Client: The target is an oxidoreductase from Gammaproteobacteria, or possibly one domain of it: MQIIKDQEIVDDNWLHLEDEAELIAGDFTVSLARWQAEHDTLNKHEAGLGLRLSGDDPLEEIVPDLFRFSLIVLRFPAFTDGRCYSFARLLRDRYGFKGEIRAQGDILHDQLFYMTQCGINSFEMANPNRLASAMSAFEDFSESYQATVLKPEPLYRRRP

The starting minibinder is: MEERVRDFKPEGGKFYARRTEFLDKNGKVINIAFQFHFDEYEPEEGEYEFEEYPYIVIPLSKERAERFLKELEKRGFKKISKEEIDEIAKKVIQ

Backbone model:
Amino acid sequence: MQIIKDQEIVDDNWLHLEDEAELIAGDFTVSLARWQAEHDTLNKHEAGLGLRLSGDDPLEEIVPDLFRFSLIVLRFPAFTDGRCYSFARLLRDRYGFKGEIRAQGDILHDQLFYMTQCGINSFEMANPNRLASAMSAFEDFSESYQATVLKPEPLYRRRP
Amino acid sequence: MEERVRDFKPEGGKFYARRTEFLDKNGKVINIAFQFHFDEYEPEEGEYEFEEYPYIVIPLSKERAERFLKELEKRGFKKISKEEIDEIAKKVIQ
Repeated sequence: MQIIKDQEIVDDNWLHLEDEAELIAGDFTVSLARWQAEHDTLNKHEAGLGLRLSGDDPLEEIVPDLFRFSLIVLRFPAFTDGRCYSFARLLRDRYGFKGEIRAQGDILHDQLFYMTQCGINSFEMANPNRLASAMSAFEDFSESYQATVLKPEPLYRRRP
Repeated sequence: MEERVRDFKPEGGKFYARRTEFLDKNGKVINIAFQFHFDEYEPEEGEYEFEEYPYIVIPLSKERAERFLKELEKRGFKKISKEEIDEIAKKVIQ
């Protein structure tokens, strides 16, 4: 599957496991509920481990475990839902999460600048037309986009 | 990049709103985000709003943002529900 990561189209190999799915080898994500229920087993996983969050999830409960995840997926069930923007800022600014933060769900090109400013750096677009619109939108962010791509941290964290 | 921020509470409304304009180095508006808080909560000075309350956030391109504002003004801002804001936003992106 193709996604946008750090303003480039890349192939994504992450598997988003349903809660009832058997654990497998390879890079996968689990829900917060599954992480909490099976964290002892999941801590033994040797490949990439990611966490999926919705805006009503208690982010503070997983802060001690953030080092375990290389990917945090933030679900946007509607493009008007703003709760996960707060999660992204908290993950970056308060909790110092350095891994990939990804937006998933009802995502439009209009939101990508704001999402990037919150610290989100990868995007699962729903279809090829939305993927193309998203790439076009990133090209319009010329100075801010170029600074973000050259540095791993979001622009608002850089110090001159 | 610059931000221009304007807070307002519509008369008789059940929400608190913020409009933030993001400008490039040349002063061109590149994005406008609308934030809505549906409690009569007013944040304390310096408070980080995103941490403490669920709300609607609608980042839009300038053209869509202008249409969104016009639709909100037609309703008069008074007693607009979360559902009506969502409906207007969906109409604007069509």

Consultant: The structures and binding effects here are model predictions, so experiments might show something different.

Client: Is the interaction with the target likely to be reinforced by D24N?

Consultant: No, it is likely to be severely undermined. Binder D24 sits in a loop without consistently touching the target, and with asparagine there, no binding arrangement is predicted with confidence. The edit removes a negative charge, but the contacts don't explain the loss.

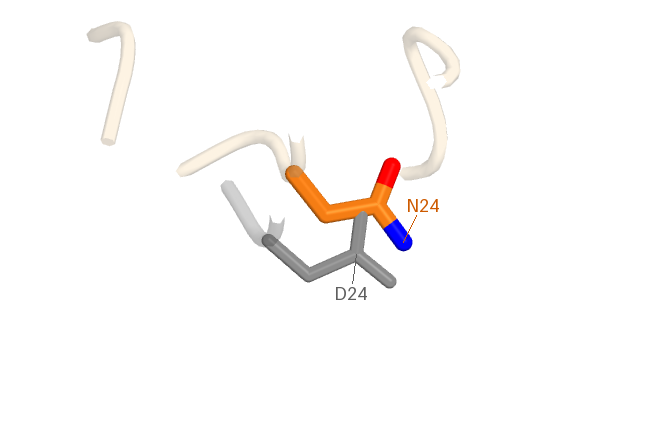
D24N is laid onto the earlier design's pose, with the old side chain gray and the new one orange; target residues, blue in the close-ups, are too distant to appear. These views use one predicted model apiece and draw its polar contacts as dashes; only those that persist from model to model count as bonds in the text.

Client: Is F50Y something I'd regret ordering, binding-wise?

Consultant: Not really; predicted binding is about the same. Binder loop residue F50 rests against target R89. Tyrosine keeps the ring and that contact, and also reaches target L90 as the binder repositions, to no evident benefit.

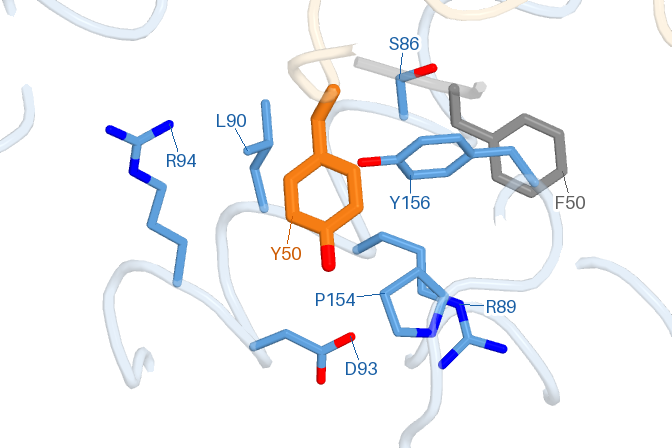
F50Y is shown near target R89, L90 and R94, with the old binder laid onto the new pose.

Client: Does I58F gain or lose affinity compared with the running best?

Consultant: It loses predicted affinity. I58, on binder strand 4, lies against target T80. The larger ring also reaches target F79, but the binder moves: its M1 meets target Y145, while its I30 and N31 let go of target F113. The extra bulk may cost packing elsewhere.

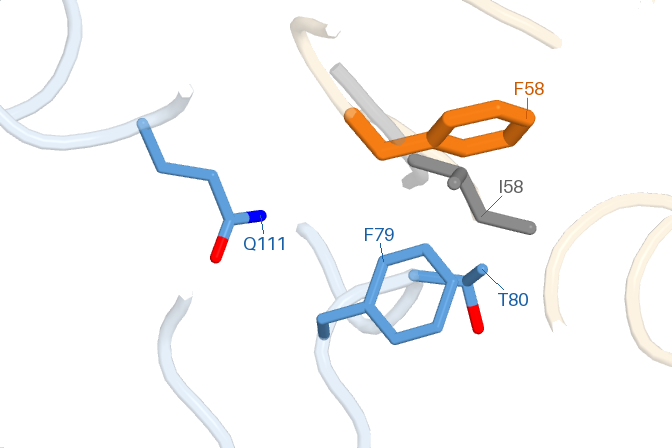
I58F is shown with target F79, T80 and Q111.

Client: Is K90F likely to reinforce the interaction?

Consultant: No, it likely leaves it as is. K90, in binder helix 2, leans on target F79, presumably through its hydrocarbon stem. Phenylalanine keeps that contact, and pairing the rings brings no apparent advantage.

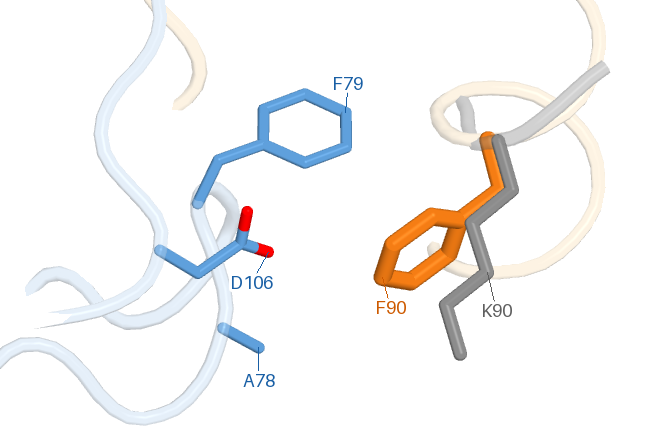
K90F is shown with target A78, F79 and D106.

Client: Would I regret ordering I58H?

Consultant: Probably; predicted binding gets much worse. The binder docks differently, with position 58 touching target Q111 instead of T80. Since phenylalanine also fares poorly, this site may prefer an aliphatic side chain to a ring, particularly a polar one.

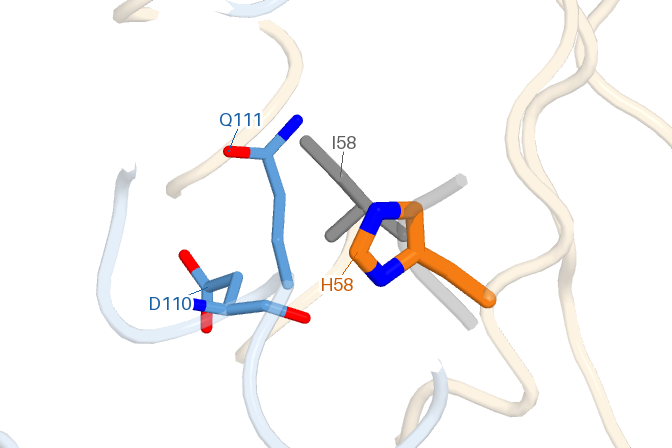
I58H is shown with target D110 and Q111, with the old binder laid onto the new pose.

Client: Explain whether I93V gains or loses affinity.

Consultant: It gains predicted affinity and becomes the running best. Near the end of binder helix 2, valine keeps isoleucine's contacts with target F79 and L108, while binder L60 now meets target D110. The shorter side chain may fit this hydrophobic patch more comfortably.

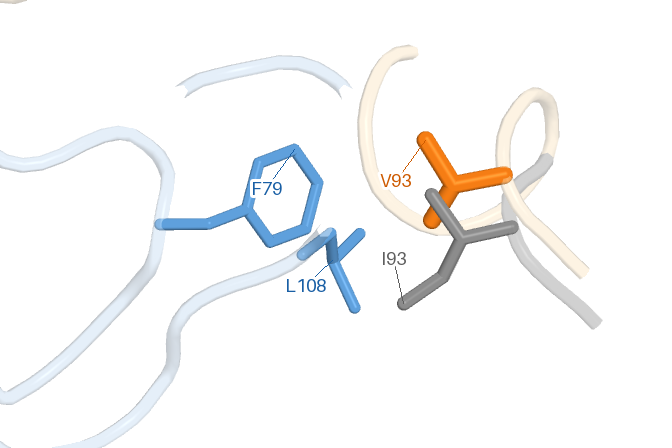
I93V is shown with target F79 and L108.

Client: Is Q35R+Y55I+D86I likely to strengthen the interaction?

Consultant: No, it likely stays about the same, though the binder moves. Position 35, on binder strand 3, only grazes target Y114 either way. On strand 4, Y55's packing against target G82 gives way to a backbone hydrogen bond from I55. In helix 2, D86I trades a hydrogen bond with target T80 for nonpolar contact. The individual effects could be small or could cancel.

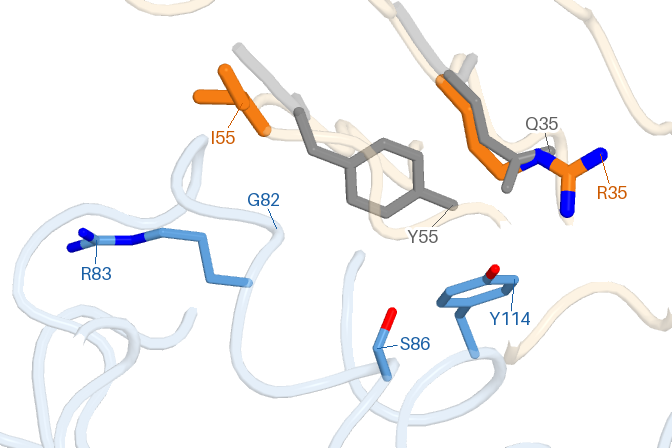
Y55I and Q35R are shown with target G82, R83, S86 and Y114.

Client: Would ordering K90E be a mistake for binding?

Consultant: Not really; predicted binding is essentially unchanged. The binder adjusts its position, and glutamate lies against target F79 as lysine does. Charge seems to matter little here.

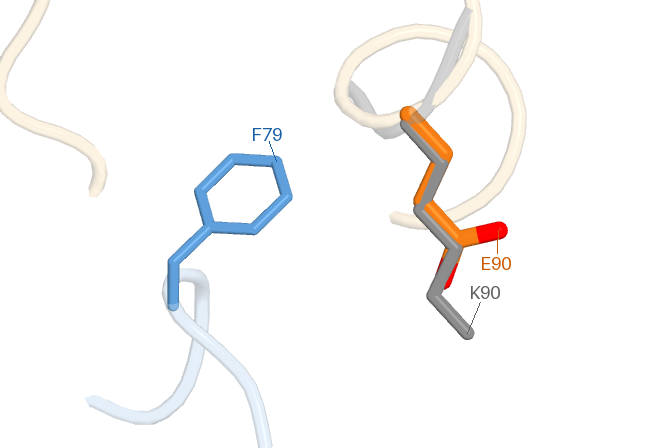
K90E is shown with target F79.

Client: Does E45Q gain or lose affinity against the running best?

Consultant: It loses a great deal of predicted affinity. Binder loop residue E45 touches target Y156, but glutamine has no lasting partner and the binder docks differently. The side chains are similar in size, so the lost charge may matter, although no salt bridge accounts for it.

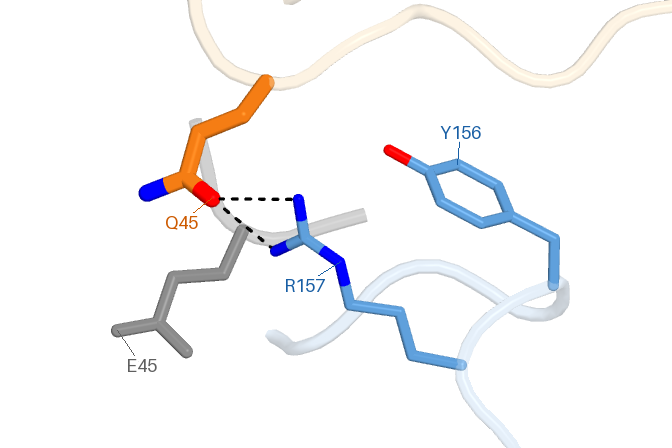
E45Q is shown with target Y156 and R157, with the old binder laid onto the new pose.

Client: Is the interaction likely to be reinforced by Y48K?

Consultant: No, it is likely to be badly weakened. The binder moves, yet neither side chain at this loop position keeps hold of the target, so contacts offer no explanation. The tyrosine might support the binder's own shape.

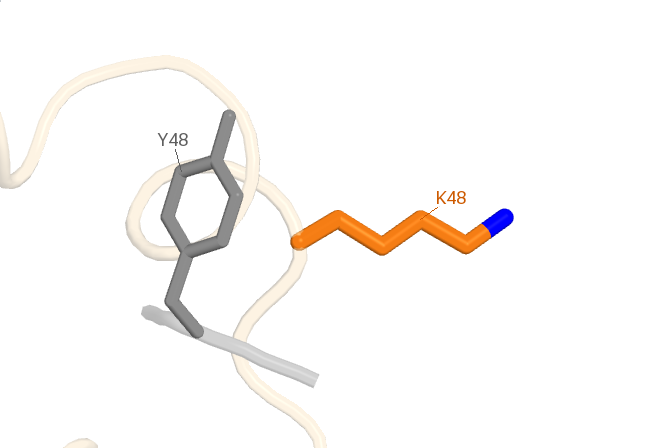
Y48K is shown with the old binder laid onto the new pose and no target residue close enough to draw.

Client: Is V57H an order I'd regret?

Consultant: Probably; predicted binding is far worse. V57, on binder strand 4, forms a backbone-to-backbone hydrogen bond with target T80 and nestles against target G82, Y85 and Y114. Histidine retains only Y114 and, in a different docking arrangement, touches target V149 and hydrogen-bonds to its backbone. A larger, polar ring probably cannot fit where valine does.

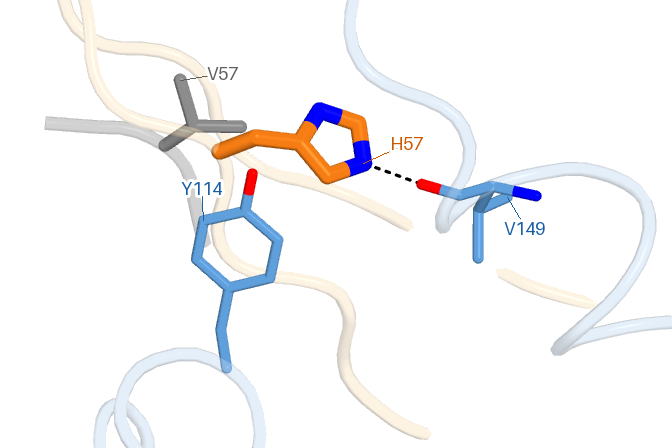
V57H is shown with target Y114 and V149, with the old binder laid onto the new pose.

Client: Explain whether K90V gains or loses affinity.

Consultant: It loses predicted affinity heavily. The binder docks differently, and position 90 loses target F79. Lysine, phenylalanine and glutamate all reach that ring, so valine may be too short, or its branching may unsettle the helix here.

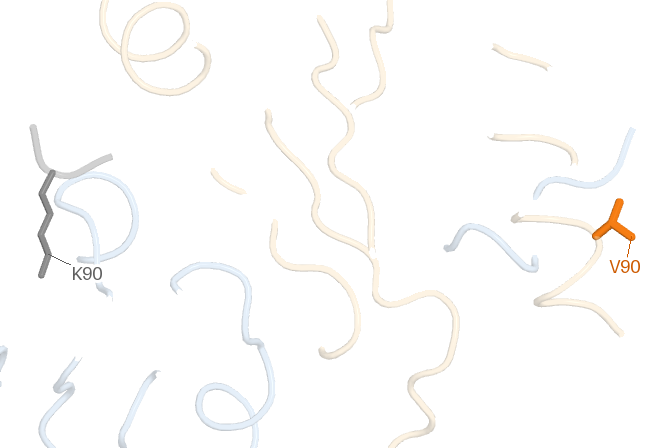
K90V is shown with the old binder laid onto the new pose and no target residue close enough to draw.

Client: Is N31T+E45D+F50Y likely to reinforce the interaction?

Consultant: No, it likely undermines it severely. On binder strand 3, N31T gives up a hydrogen bond to the backbone of target D110 and contact with target F113. E45D shortens the side chain and loses target Y156. F50 has no regular partner in the running best, while Y50 meets target P152 as the binder moves. The lost contacts are plausible causes, but this step cannot single out an edit.

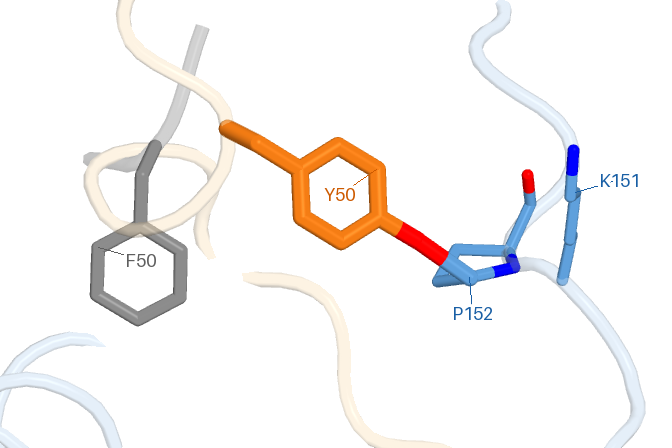
F50Y is shown with target K151 and P152, with the old binder laid onto the new pose.

Client: Would I regret ordering F50Y alone, now on the I93V background?

Consultant: Not really; predicted binding holds level. The binder moves, its Y50 picks up target L90, and its I58 reaches target F79. This suggests that the previous step's loss involves N31T, E45D or both.

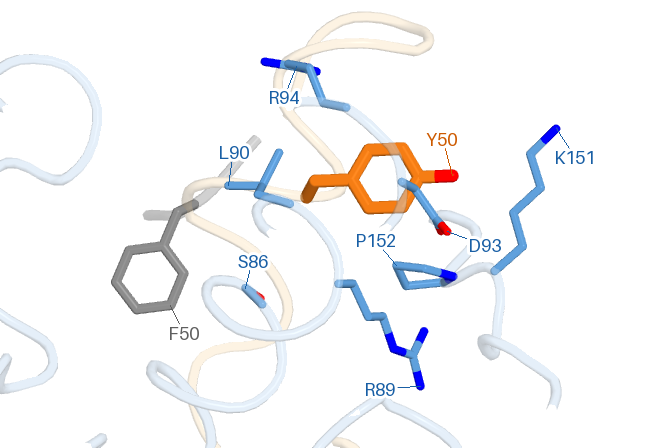
F50Y is shown near target R89, L90 and P152, with the old binder laid onto the new pose.

Client: Does A17I+A33V+D86I gain or lose affinity?

Consultant: It gains predicted affinity, and these edits join I93V in the running best. Position 17, on binder strand 2, stays off the target. A33V, on strand 3, presents a larger hydrophobic group to target Y114, and D86I again replaces the hydrogen bond to target T80 with packing. The binder resettles, bringing its I30 against target F141. Better nonpolar fit is plausible, but no edit can be credited alone.

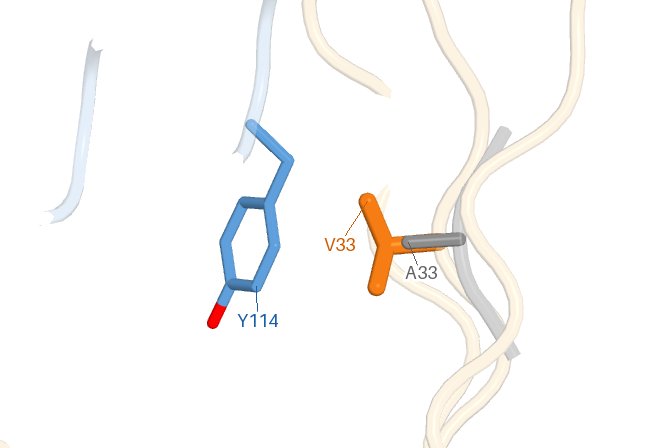
A33V is shown with target Y114.

Client: Is the interaction likely to be strengthened by P54A?

Consultant: No, it is likely left as is. Neither residue engages the target from this binder loop, and proline's rigidity appears dispensable here.

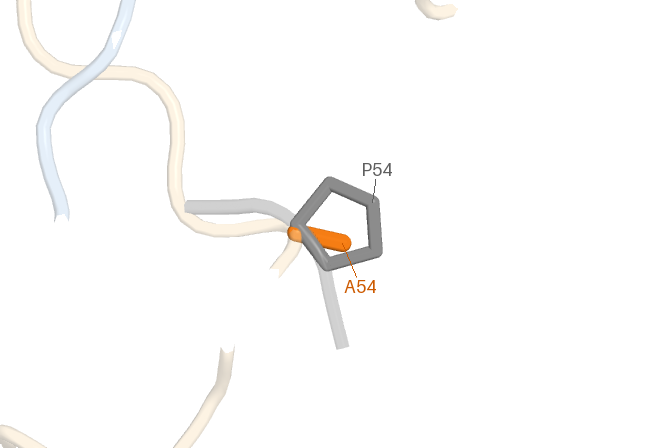
P54A is shown with no target residue close enough to draw.

Client: Is Y41E+Y55I+K62P something I'd regret ordering?

Consultant: Not really; predicted binding stays comparable. Binder positions 41, in a loop, and 62, in helix 1, remain off the target. I55 keeps Y55's hydrogen bond with target G82, which needs only backbone atoms. As the binder moves, its M1 meets target S144, its R18 meets target L155, and its K25 forms a salt bridge with target E143, while its L60 leaves target D110.

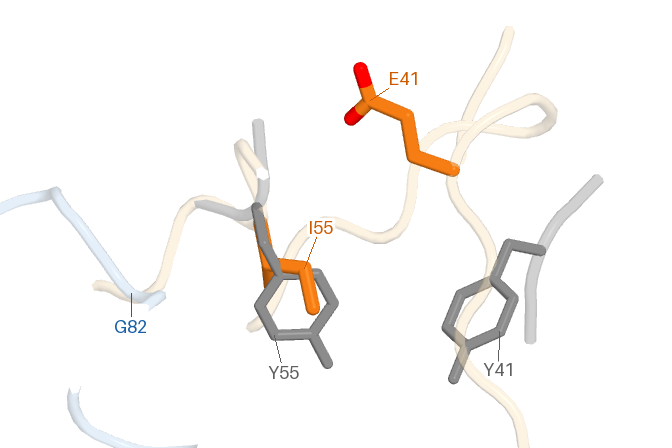
Y55I and Y41E are shown with target G82.

Client: Explain whether E51D gains or loses affinity.

Consultant: Neither; predicted affinity is conserved, although the binder moves. Binder loop residue E51 forms a salt bridge with target R94 in the starting design, but has no stable partner in the running best. The shorter aspartate finds none either.

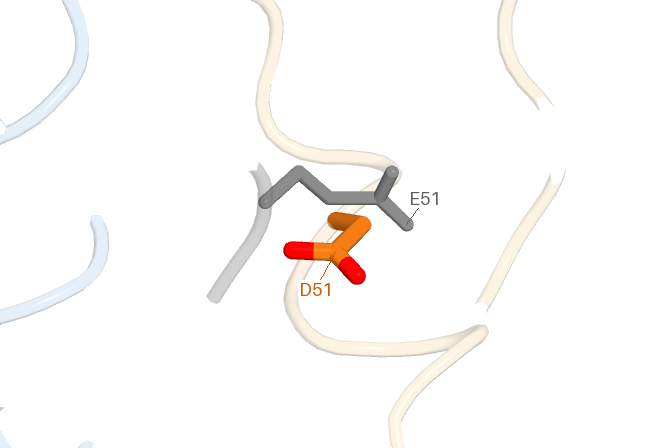
E51D is shown with the old binder laid onto the new pose and no target residue close enough to draw.

Client: Which design is best overall?

Consultant: The one carrying A17I+A33V+D86I+I93V, which has a confidently modelled interface and is predicted to bind better than the start: MEERVRDFKPEGGKFYIRRTEFLDKNGKVINIVFQFHFDEYEPEEGEYEFEEYPYIVIPLSKERAERFLKELEKRGFKKISKEEIIEIAKKVVQ

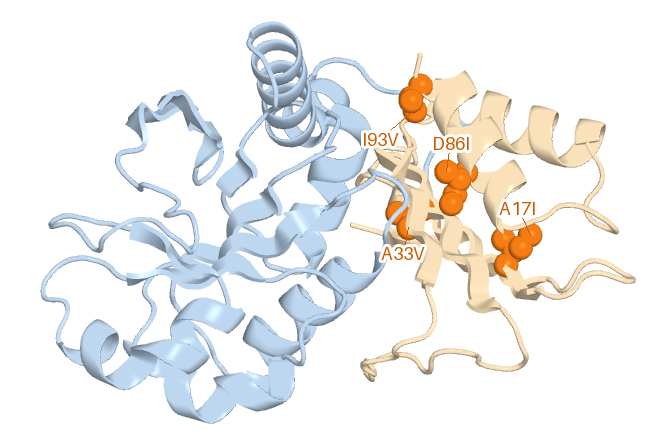
The whole final complex is shown with the target pale blue, the binder pale orange and side chains that differ from the start as orange spheres.

Client: What does this target want from a binder?

Consultant: The predictions favor a strand that hydrogen-bonds to the backbone of target T80 and G82, here through binder V57 and Y55. Compact nonpolar side chains suit it: binder V57 against target Y85 and Y114, I58 against target T80, and P59 against target Y85, Q111 and Y114.

Target F113, Y114 and F141 take hydrophobic cover from binder M1, F22, I30 and V33. Target D110 takes polar partners, with hydrogen bonds from binder N31 and S61 and a salt bridge from R64. Along helix 2, the favored design sets binder I86 against target T80, A89 and a long side chain at 90 against target F79, and the small V93 against target F79 and L108.

The predictions argue against rings at binder position 58, histidine at 57 and valine at 90. They also favor keeping binder E45, Y48 and D24, the last of which hydrogen-bonds to target S144 in the final design. A loop residue with little visible contact is not necessarily free to change.